Client: The target is a GAF domain-containing protein from Aneurinibacillus.

Target sequence: MATSTAIASLETLVAIHRSNNPDEIYAQLISNFKRVPHFDWIGVYIKHGENMVRKAASSETPSVSPARLSIIQIPIREKKEVLGKITVMMKPSQLIDESDYLALMKTGEELGKKLALLDNSA

Starting nanobody sequence: EVQLLESGGGEVQPGGSLRLSCAASGFTFSSGSMHWYRQAPGKQREWVSTIFSSGITFYAESVKGRFTISRDNAKNTLYLQMSSLRAEDTAVYYCARGDKYSSEVDVWGQGTLVTVKP

Predicted complex (target, then binder):
């Protein structure tokens, strides 16, 4: 069964390949993944110095307190260098299955490669 | 009847170790994902770790590097090896089975209490 997470991942990979504007890519990632029914909240954070700065989110705050949600952090990275994270919040009774986990990890890897490429273009 | 029975909880000093077990019965254990959750007094239940049927493991950030999830399919048993325990790890630990066709837990164990004394 093609999951909503797998569809969101594929759409986001297309956005990563088509755009050289990171803010457009972050917005597309949020737009695509907010359609996943068991994702209550999603956000993209990018490392600036020692801090993680939120670049995009499905809403300003989750619909319920973050203390009432399971929080999953997926690295945005190129090889071993962490450039940011994708944060997904879900109700505690809801689960990420293996295909969803791999789709999110793939999204984080491809975004990380793209960001490193854009940063190195001088 | 599907059942999950946790054991191995107890009192431990900070920096100590415990191994939790979860005996599973009434279903094909090897074909699904298995999970650990915990609930500290006065707090909501939180996810701790997952092991997929492929053997891939996944951890909450607060426990990564200190806890190890594993399974023994021959014994129908899920394990959580906890090391470098801290006071904030004090909680009732629950074994859980994920539903194969949805994104939800469908079976919970009764829990086993872990107390890390300050």
């Amino acid at each position: 069964m093609a999951t909503s997470t797998a569809i969101a991942s594929l759409e986001t990979l297309v956005a990563i390949h088509r755009s050289n504007n990171p803010d457009e890519i972050y917005a597309q990632l949020i737009s695509n993944f907010k359609r996943v029914p068991h994702f209550d909240w999603i956000g993209v954070y990018i490392k600036h110095g020692e801090n993680m700065v939120r670049k995009a989110a499905s809403s300003e705050t989750p619909s319920v307190s973050p203390a009432r949600l399971s929080i999953i952090q997926i690295p945005i990275r190129e090889k071993k260098e962490v450039l940011g994270k994708i944060t997904v919040m879900m109700k505690p009774s809801q689960l990420i299955d293996e295909s969803d986990y791999l789709a999110l990890m793939k999204t984080g890897e491809e975004l990380g490669k793209k960001l490193a490429l854009l940063d190195n273009s001088a | 009847e599907v059942q999950l029975l946790e054991s191995g909880g107890g009192e431990v000093q900070p920096g100590g170790s415990l191994r939790l077990s979860c005996a599973a019965s009434g279903f094909t254990f090897s074909s699904g994902s298995m999970h650990w959750y915990r609930q500290a007094p006065g707090k909501q239940r939180e996810w701790v770790s997952t092991i997929f049927s492929s053997g891939i493991t996944f951890y909450a950030e607060s426990v990564k590097g200190r806890f190890t999830i594993s399974r023994d399919n021959a014994k129908n048993t899920l394990y959580l090896q906890m090391s470098s325990l801290r006071a904030e790890d004090t909680a009732v630990y629950y074994c859980a089975r994920g539903d194969k066709y949805s994104s939800e837990v469908d079976v919970w164990g009764q829990g086993t209490l872990v107390t890390v004394k300050p």

Consultant: Every structure and binding outcome here comes from computation rather than experiment.

Client: Suppose I change the binder's phenylalanine 52 to leucine, phenylalanine 58 to asparagine and serine 103 to aspartate. What happens to binding?

Consultant: Predicted binding decreases, so the starting design remains the incumbent, the best so far and the base for new edits. In its CDR2, Phe52 rests against the target's Asp97, Glu98 and Tyr101, and Phe58 against Ile72, Ile96 and Tyr101. In CDR3, Ser103 touches target His38 and shares a backbone hydrogen bond with Leu95. The variant has no reliable pose, and no single edit can be blamed.

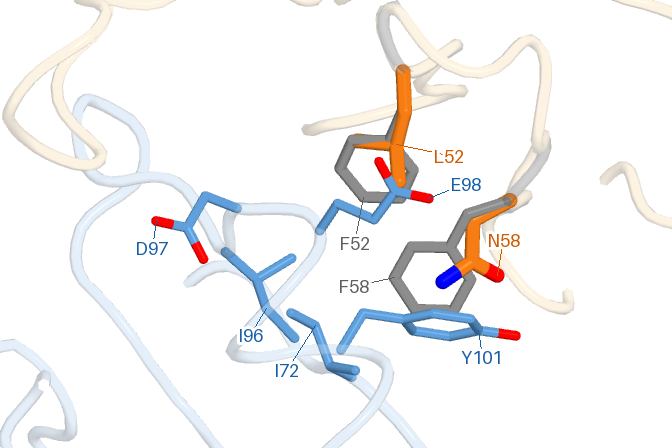
Phenylalanine 52 to leucine and phenylalanine 58 to asparagine are overlaid on the incumbent's pose, with old side chains gray, new ones orange, and target residues including Ile72 and Tyr101 blue. Dashes in these pictures mark polar contacts in a single prediction; the description keeps to bonds found in a majority of the models.

Client: Would I miss a better binder by dropping phenylalanine 52 to asparagine, serine 103 to threonine and valine 105 to alanine?

Consultant: No, drop that variant; predicted binding declines. The binder's Val105 lies against target Leu95 and bonds backbone to backbone with Ser93. Alanine there and asparagine at 52 offer less nonpolar surface, which may matter, but the new contacts are uncertain.

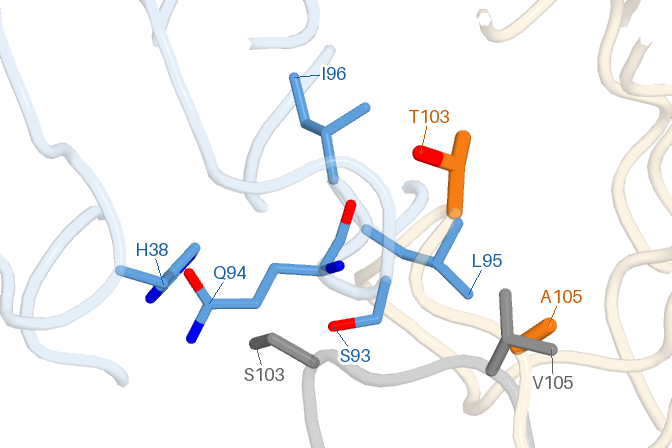
Serine 103 to threonine and valine 105 to alanine are overlaid on the incumbent's pose near target His38, Ser93 and Leu95.

Client: Is binding better with phenylalanine 52 to leucine, serine 54 to glycine and glycine 98 to asparagine?

Consultant: No, it is predicted to be worse. Glycine at 54 removes the hydroxyl of a serine that hydrogen-bonds to target Glu98. The binder's own Gly98 only grazes target Leu95, and without a dependable pose I cannot say whether asparagine fits there.

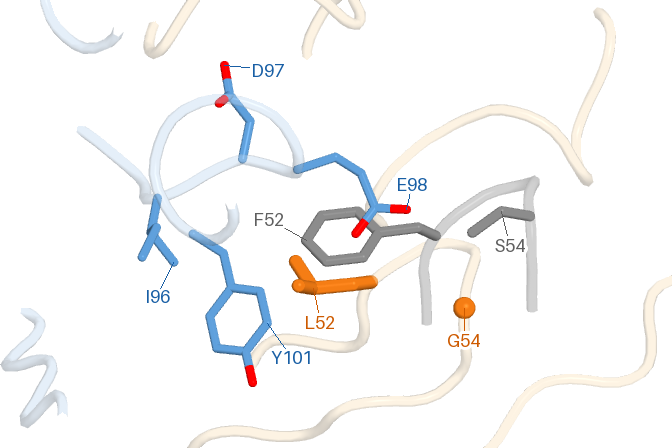
Phenylalanine 52 to leucine and serine 54 to glycine appear beside target Asp97, Glu98 and Tyr101.

Client: What happens with isoleucine 56 to glutamate, phenylalanine 58 to leucine and serine 103 to threonine?

Consultant: Modelled binding decreases. The binder's Ile56 and Phe58 both lean on Tyr101, in a target helix. The variant's placement is unclear, but glutamate could bring an unwelcome negative charge near target Glu98.

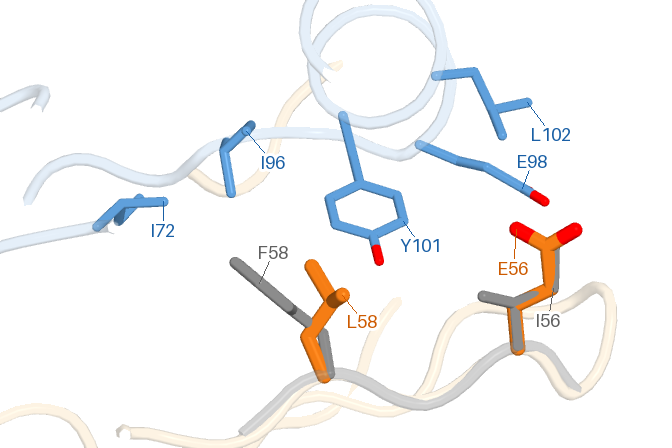
Isoleucine 56 to glutamate and phenylalanine 58 to leucine are overlaid on the incumbent's pose near target Ile72, Glu98 and Tyr101.

Client: If I skip phenylalanine 29 to isoleucine, serine 31 to isoleucine and valine 105 to proline, do I lose a better binder?

Consultant: No, computed binding declines. Binder positions 29 and 31, in CDR1, have no consistent target contact to lose. Proline restricts the backbone and lacks an amide hydrogen, so it might disturb the pairing with target Ser93, though no trustworthy pose confirms that.

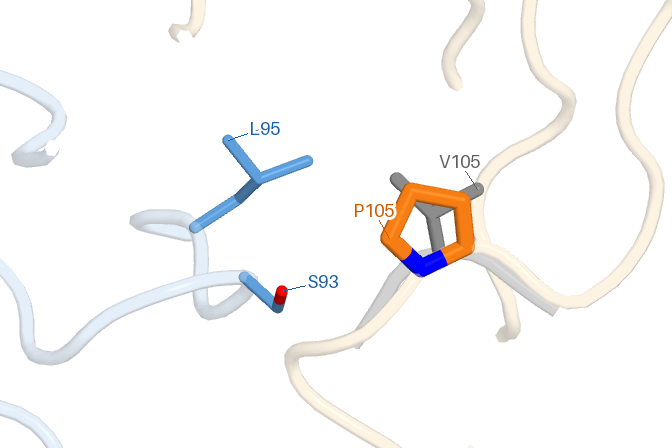
Valine 105 to proline is shown with target Ser93 and Leu95.

Client: Does the binder do better with phenylalanine 52 to arginine, serine 54 to histidine and glycine 98 to arginine?

Consultant: No, worse in the prediction. Arginine might seem suited to the target's acidic Asp97 and Glu98, yet no clear binding mode emerges. Added positive charge apparently does not make up for replacing the binder's Phe52 and Ser54 in this combination.

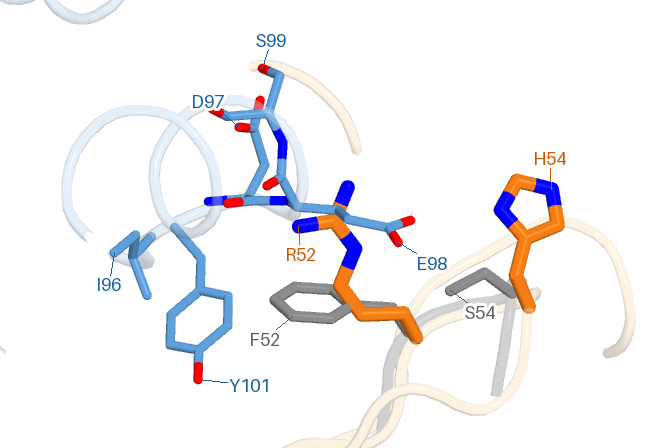
Phenylalanine 52 to arginine and serine 54 to histidine are overlaid on the incumbent's pose near target Asp97, Glu98 and Tyr101.

Client: What follows from phenylalanine 52 to tyrosine, phenylalanine 58 to glutamine and serine 103 to asparagine?

Consultant: Predicted binding decreases. Tyrosine keeps a ring at 52, while glutamine puts a polar group where the binder meets the target's nonpolar Ile72 and Ile96. That is a plausible cost, but the pose is unresolved and the edits' effects are entangled.

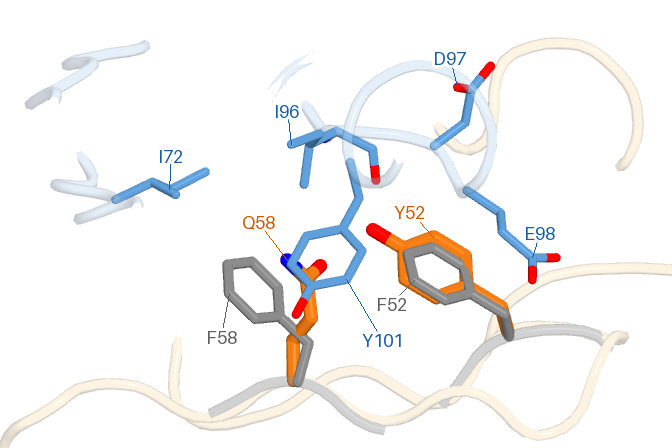
Phenylalanine 52 to tyrosine and phenylalanine 58 to glutamine are overlaid on the incumbent's pose near target Ile72, Ile96 and Tyr101.

Client: Would dropping serine 103 to asparagine, on its own, mean missing a better binder?

Consultant: Yes, keep it; predicted binding is far better, and this becomes the incumbent. Asn103 retains serine's contacts and adds hydrogen bonds to the target's His38, Asp100 and Leu95 backbone. Its amide reaches farther than a hydroxyl and carries separate donor and acceptor groups, which probably suits this polar spot.

Elsewhere, binder Trp47 gains contact with target Ile72, Phe58 with target Ile74, and Glu104 bonds to target Ser93. Binder Tyr37 loses its bond to the target's Pro92 backbone.

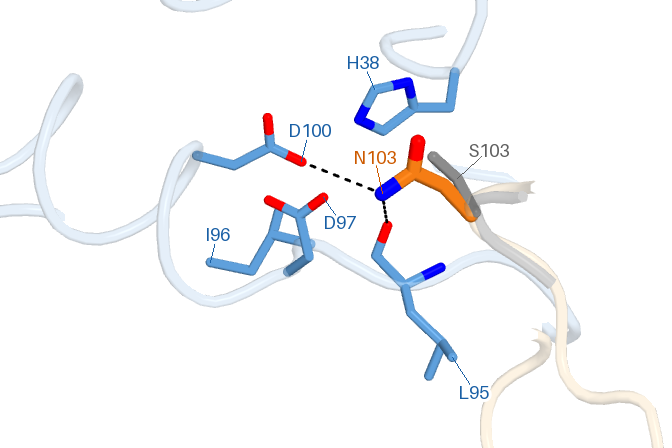
Serine 103 to asparagine is shown with target His38, Leu95 and Asp100.

Client: Is binding better with serine 54 to lysine, phenylalanine 58 to asparagine and valine 105 to threonine?

Consultant: No, it is computed to be far worse. The incumbent's Phe58 covers target Ile72, Ile74, Ile96 and Tyr101, a patch likely ill suited to small, polar asparagine. The other edits alter partners of target Glu98 and Leu95, and the variant cannot be placed reliably.

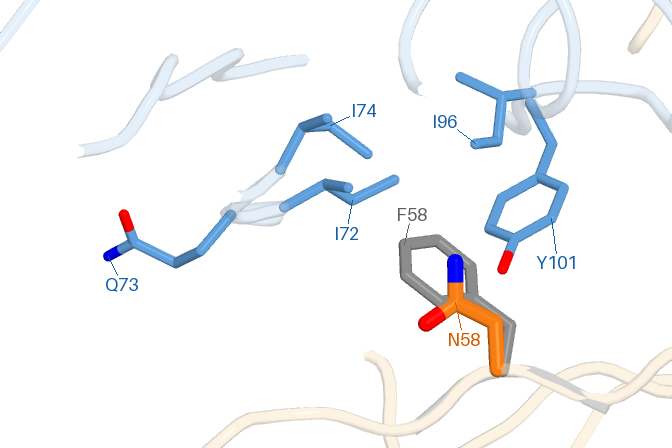
Phenylalanine 58 to asparagine is overlaid on the incumbent's pose near target Ile72, Ile74, Ile96 and Tyr101.

Client: What if I introduce phenylalanine 52 to aspartate, phenylalanine 58 to isoleucine and asparagine 103 to tryptophan?

Consultant: Expected binding falls sharply. Tryptophan cannot reproduce asparagine's hydrogen bonding to target His38 and Asp100, and aspartate would face the target's acidic Asp97 and Glu98. Either could hurt, but there is no firm pose to consult.

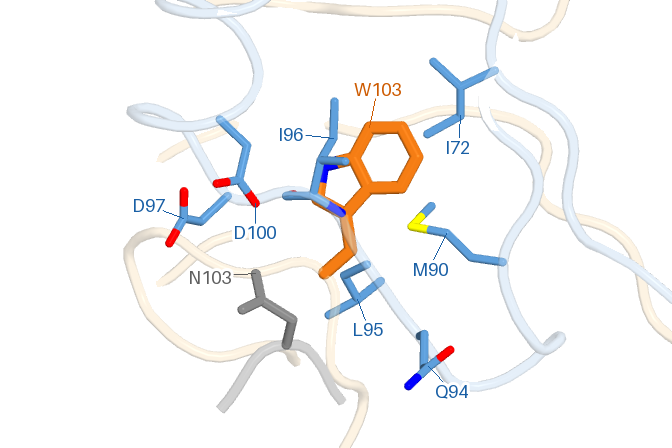
Asparagine 103 to tryptophan is overlaid on the incumbent's pose near target Leu95, Ile96 and Asp100.

Client: Would I miss an improvement by leaving out phenylalanine 52 to tryptophan alone?

Consultant: No, predicted binding declines steeply. Phenylalanine's packing on target Asp97, Glu98 and Tyr101 gives way to an uncertain pose. The larger ring may be hard to accommodate among the binder's present side chains.

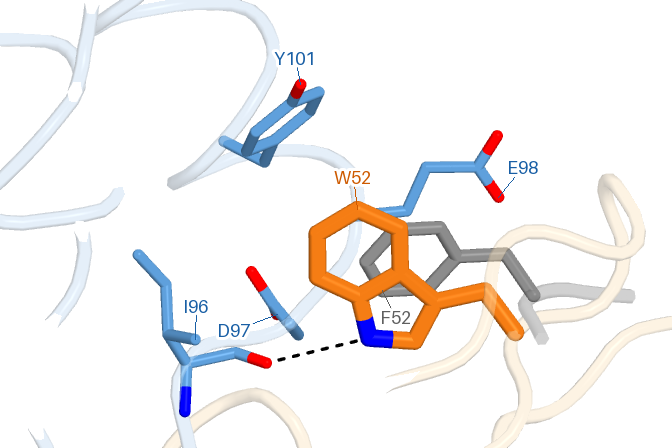
Phenylalanine 52 to tryptophan is shown with target Ile96, Asp97, Glu98 and Tyr101.

Client: Does glutamate 104 to threonine improve binding?

Consultant: No, modelled binding is worse. The binder's Glu104 hydrogen-bonds to Ser93 and Gln94 in a target loop, whereas the shorter threonine only brushes those residues and Leu95. The bonds probably help in this incumbent's arrangement.

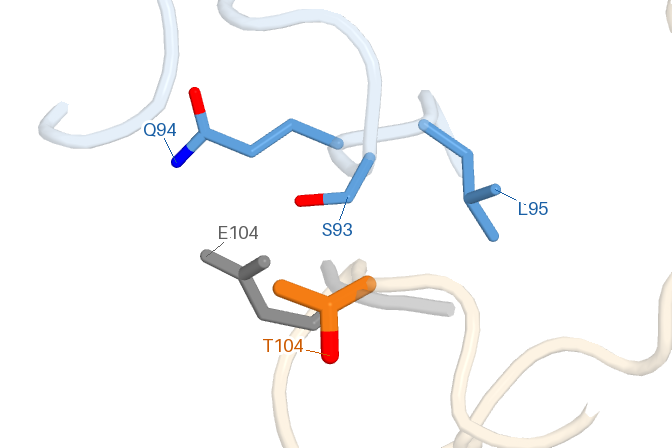
Glutamate 104 to threonine is shown with target Ser93, Gln94 and Leu95.

Client: What does phenylalanine 52 to leucine do by itself?

Consultant: Predicted binding decreases. Leucine still meets target Asp97, Glu98 and Tyr101, but the binder shifts. Its Gln44 loses contact with target Arg68, Phe58 with target Ile74, and Glu104 its bond to target Ser93. A flat ring at 52 may therefore help seat the wider interface.

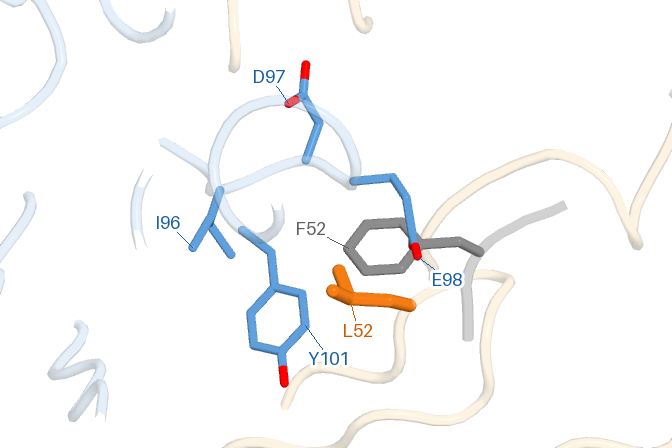
Phenylalanine 52 to leucine is shown with target Asp97, Glu98 and Tyr101.

Client: If I drop glycine 32 to tyrosine, phenylalanine 52 to tryptophan and phenylalanine 58 to isoleucine, am I missing a better binder?

Consultant: Yes, keep it; it is predicted to bind better, and all three edits enter the incumbent. Trp52 keeps phenylalanine's partners, adds packing on target Ile96 and hydrogen-bonds to that residue's backbone. Ile58 touches only target Tyr101, and Tyr32 makes no lasting contact.

Binder Tyr37 regains its bond to target Pro92, and Trp47 reaches target Ser70. Meanwhile, Asn103 loses its bond to target Asp100, and Glu104 and Val105 lose theirs to target Ser93.

Since tryptophan alone fares badly, it appears to need one or both companions. Perhaps the smaller residue at 58 makes room, but the contacts do not settle it.

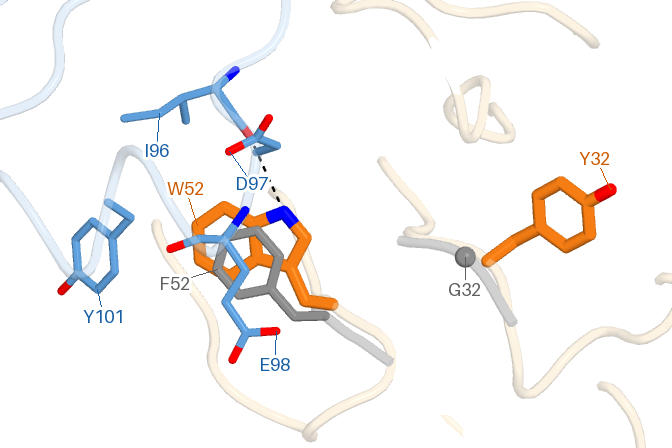
Phenylalanine 52 to tryptophan and glycine 32 to tyrosine are shown with target Ile96, Glu98 and Tyr101.

Client: Is binding better with histidine 35 to tyrosine, tryptophan 52 to histidine and valine 105 to phenylalanine?

Consultant: No, far worse by prediction. The binder's His35 and Val105 both touch target Leu95, so larger residues might crowd it, while histidine at 52 offers less surface than tryptophan. The variant's geometry is too uncertain to tell.

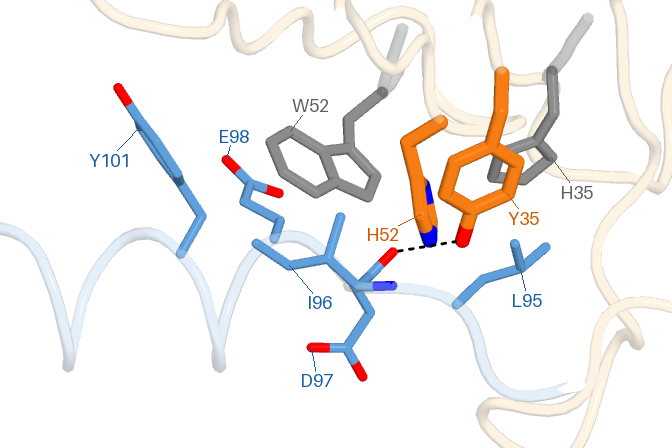
Tryptophan 52 to histidine and histidine 35 to tyrosine are shown with target Leu95, Ile96 and Tyr101.

Client: What happens with tryptophan 52 to asparagine, tyrosine 59 to methionine and asparagine 103 to arginine?

Consultant: Computed binding drops sharply, with no convincing pose. The binder's Tyr59 merely skims target Ile71, so the likelier costs are losing the broad ring at 52 and putting a long, charged side chain beside target His38 and Leu95.

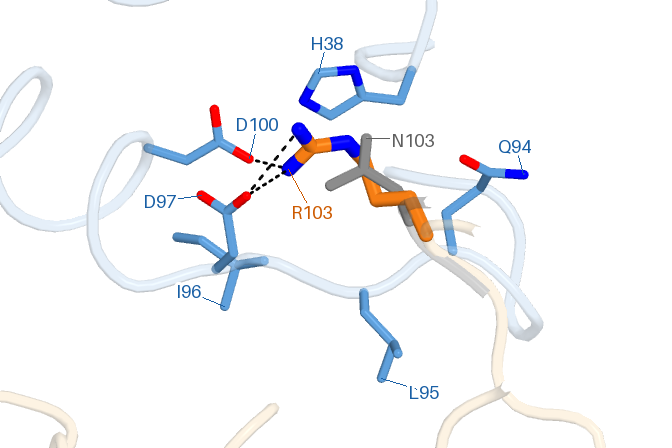
Asparagine 103 to arginine is shown with target His38, Leu95 and Asp100.

Client: Would omitting tryptophan 52 to asparagine, as a single edit, cost me a better binder?

Consultant: No, drop it; predicted binding is far weaker. This edit alone is enough to leave the pose undefined. Asparagine can hydrogen-bond, but probably cannot replace tryptophan's packing across target Ile96, Asp97, Glu98 and Tyr101.

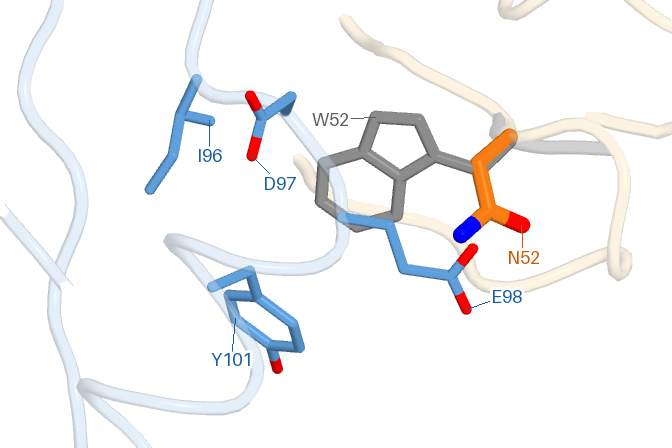
Tryptophan 52 to asparagine is overlaid on the incumbent's pose near target Ile96, Asp97, Glu98 and Tyr101.

Client: Does the binder do better with histidine 35 to valine, isoleucine 56 to arginine and glutamate 104 to glycine?

Consultant: Yes, predicted binding is better, making this the incumbent. Arg56 keeps the contact with target Tyr101, reaches Leu102 and forms a salt bridge with Glu98, as befits a long chain with a positive tip. Val35 still touches target Leu95, Gly104 has only the marginal sort of contact glutamate had, and Ile58 gains target Ile72 and Ile96. The salt bridge is an appealing explanation, but no variant isolates it.

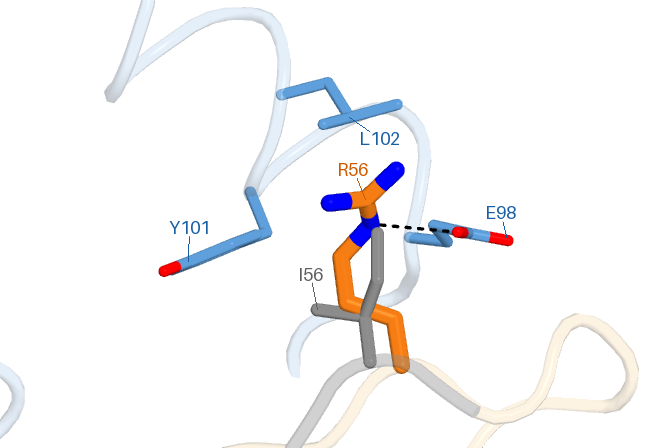
Isoleucine 56 to arginine is shown with target Glu98, Tyr101 and Leu102.

Client: Which design is best overall?

Consultant: This incumbent, which has a confidently modelled interface and is predicted to bind far better than the start. It carries Tyr32, Val35, Trp52, Arg56, Ile58, Asn103 and Gly104.

Final sequence: EVQLLESGGGEVQPGGSLRLSCAASGFTFSSYSMVWYRQAPGKQREWVSTIWSSGRTIYAESVKGRFTISRDNAKNTLYLQMSSLRAEDTAVYYCARGDKYSNGVDVWGQGTLVTVKP

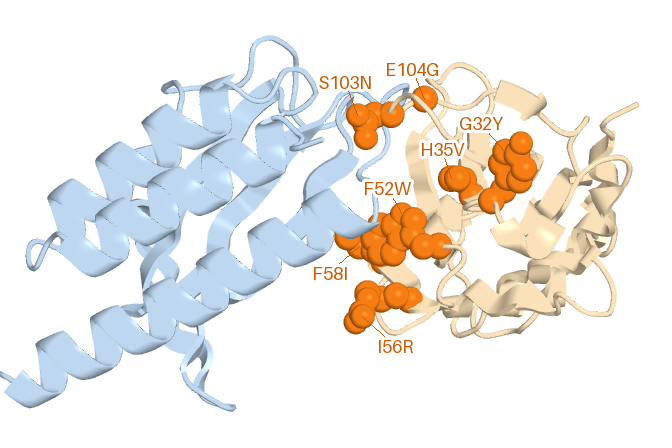
The final complex shows the target in pale blue and the binder in pale orange, with side chains that differ from the start as orange spheres.

Client: So what does this target want from a binder?

Consultant: The predictions favor asparagine at binder position 103, the clearest single gain, against the target's His38 and Leu95 backbone. They favor a large aromatic ring at 52, with tryptophan succeeding only alongside Tyr32 and Ile58. Nonpolar residues suit 58, facing target Ile72, Ile96 and Tyr101. The best design also meets target Glu98 with Ser54 and Arg56, and flanks target Leu95 with compact valines at 35 and 105. Its framework adds support through Tyr37, Gln44, Trp47 and Glu61, none of which is varied here.

The predictions disfavor leucine or asparagine at 52. On the weaker evidence of combined edits, they also disfavor charged residues there, polar ones at 58, an acid at 56, and bulky ones at 103 or around target Leu95.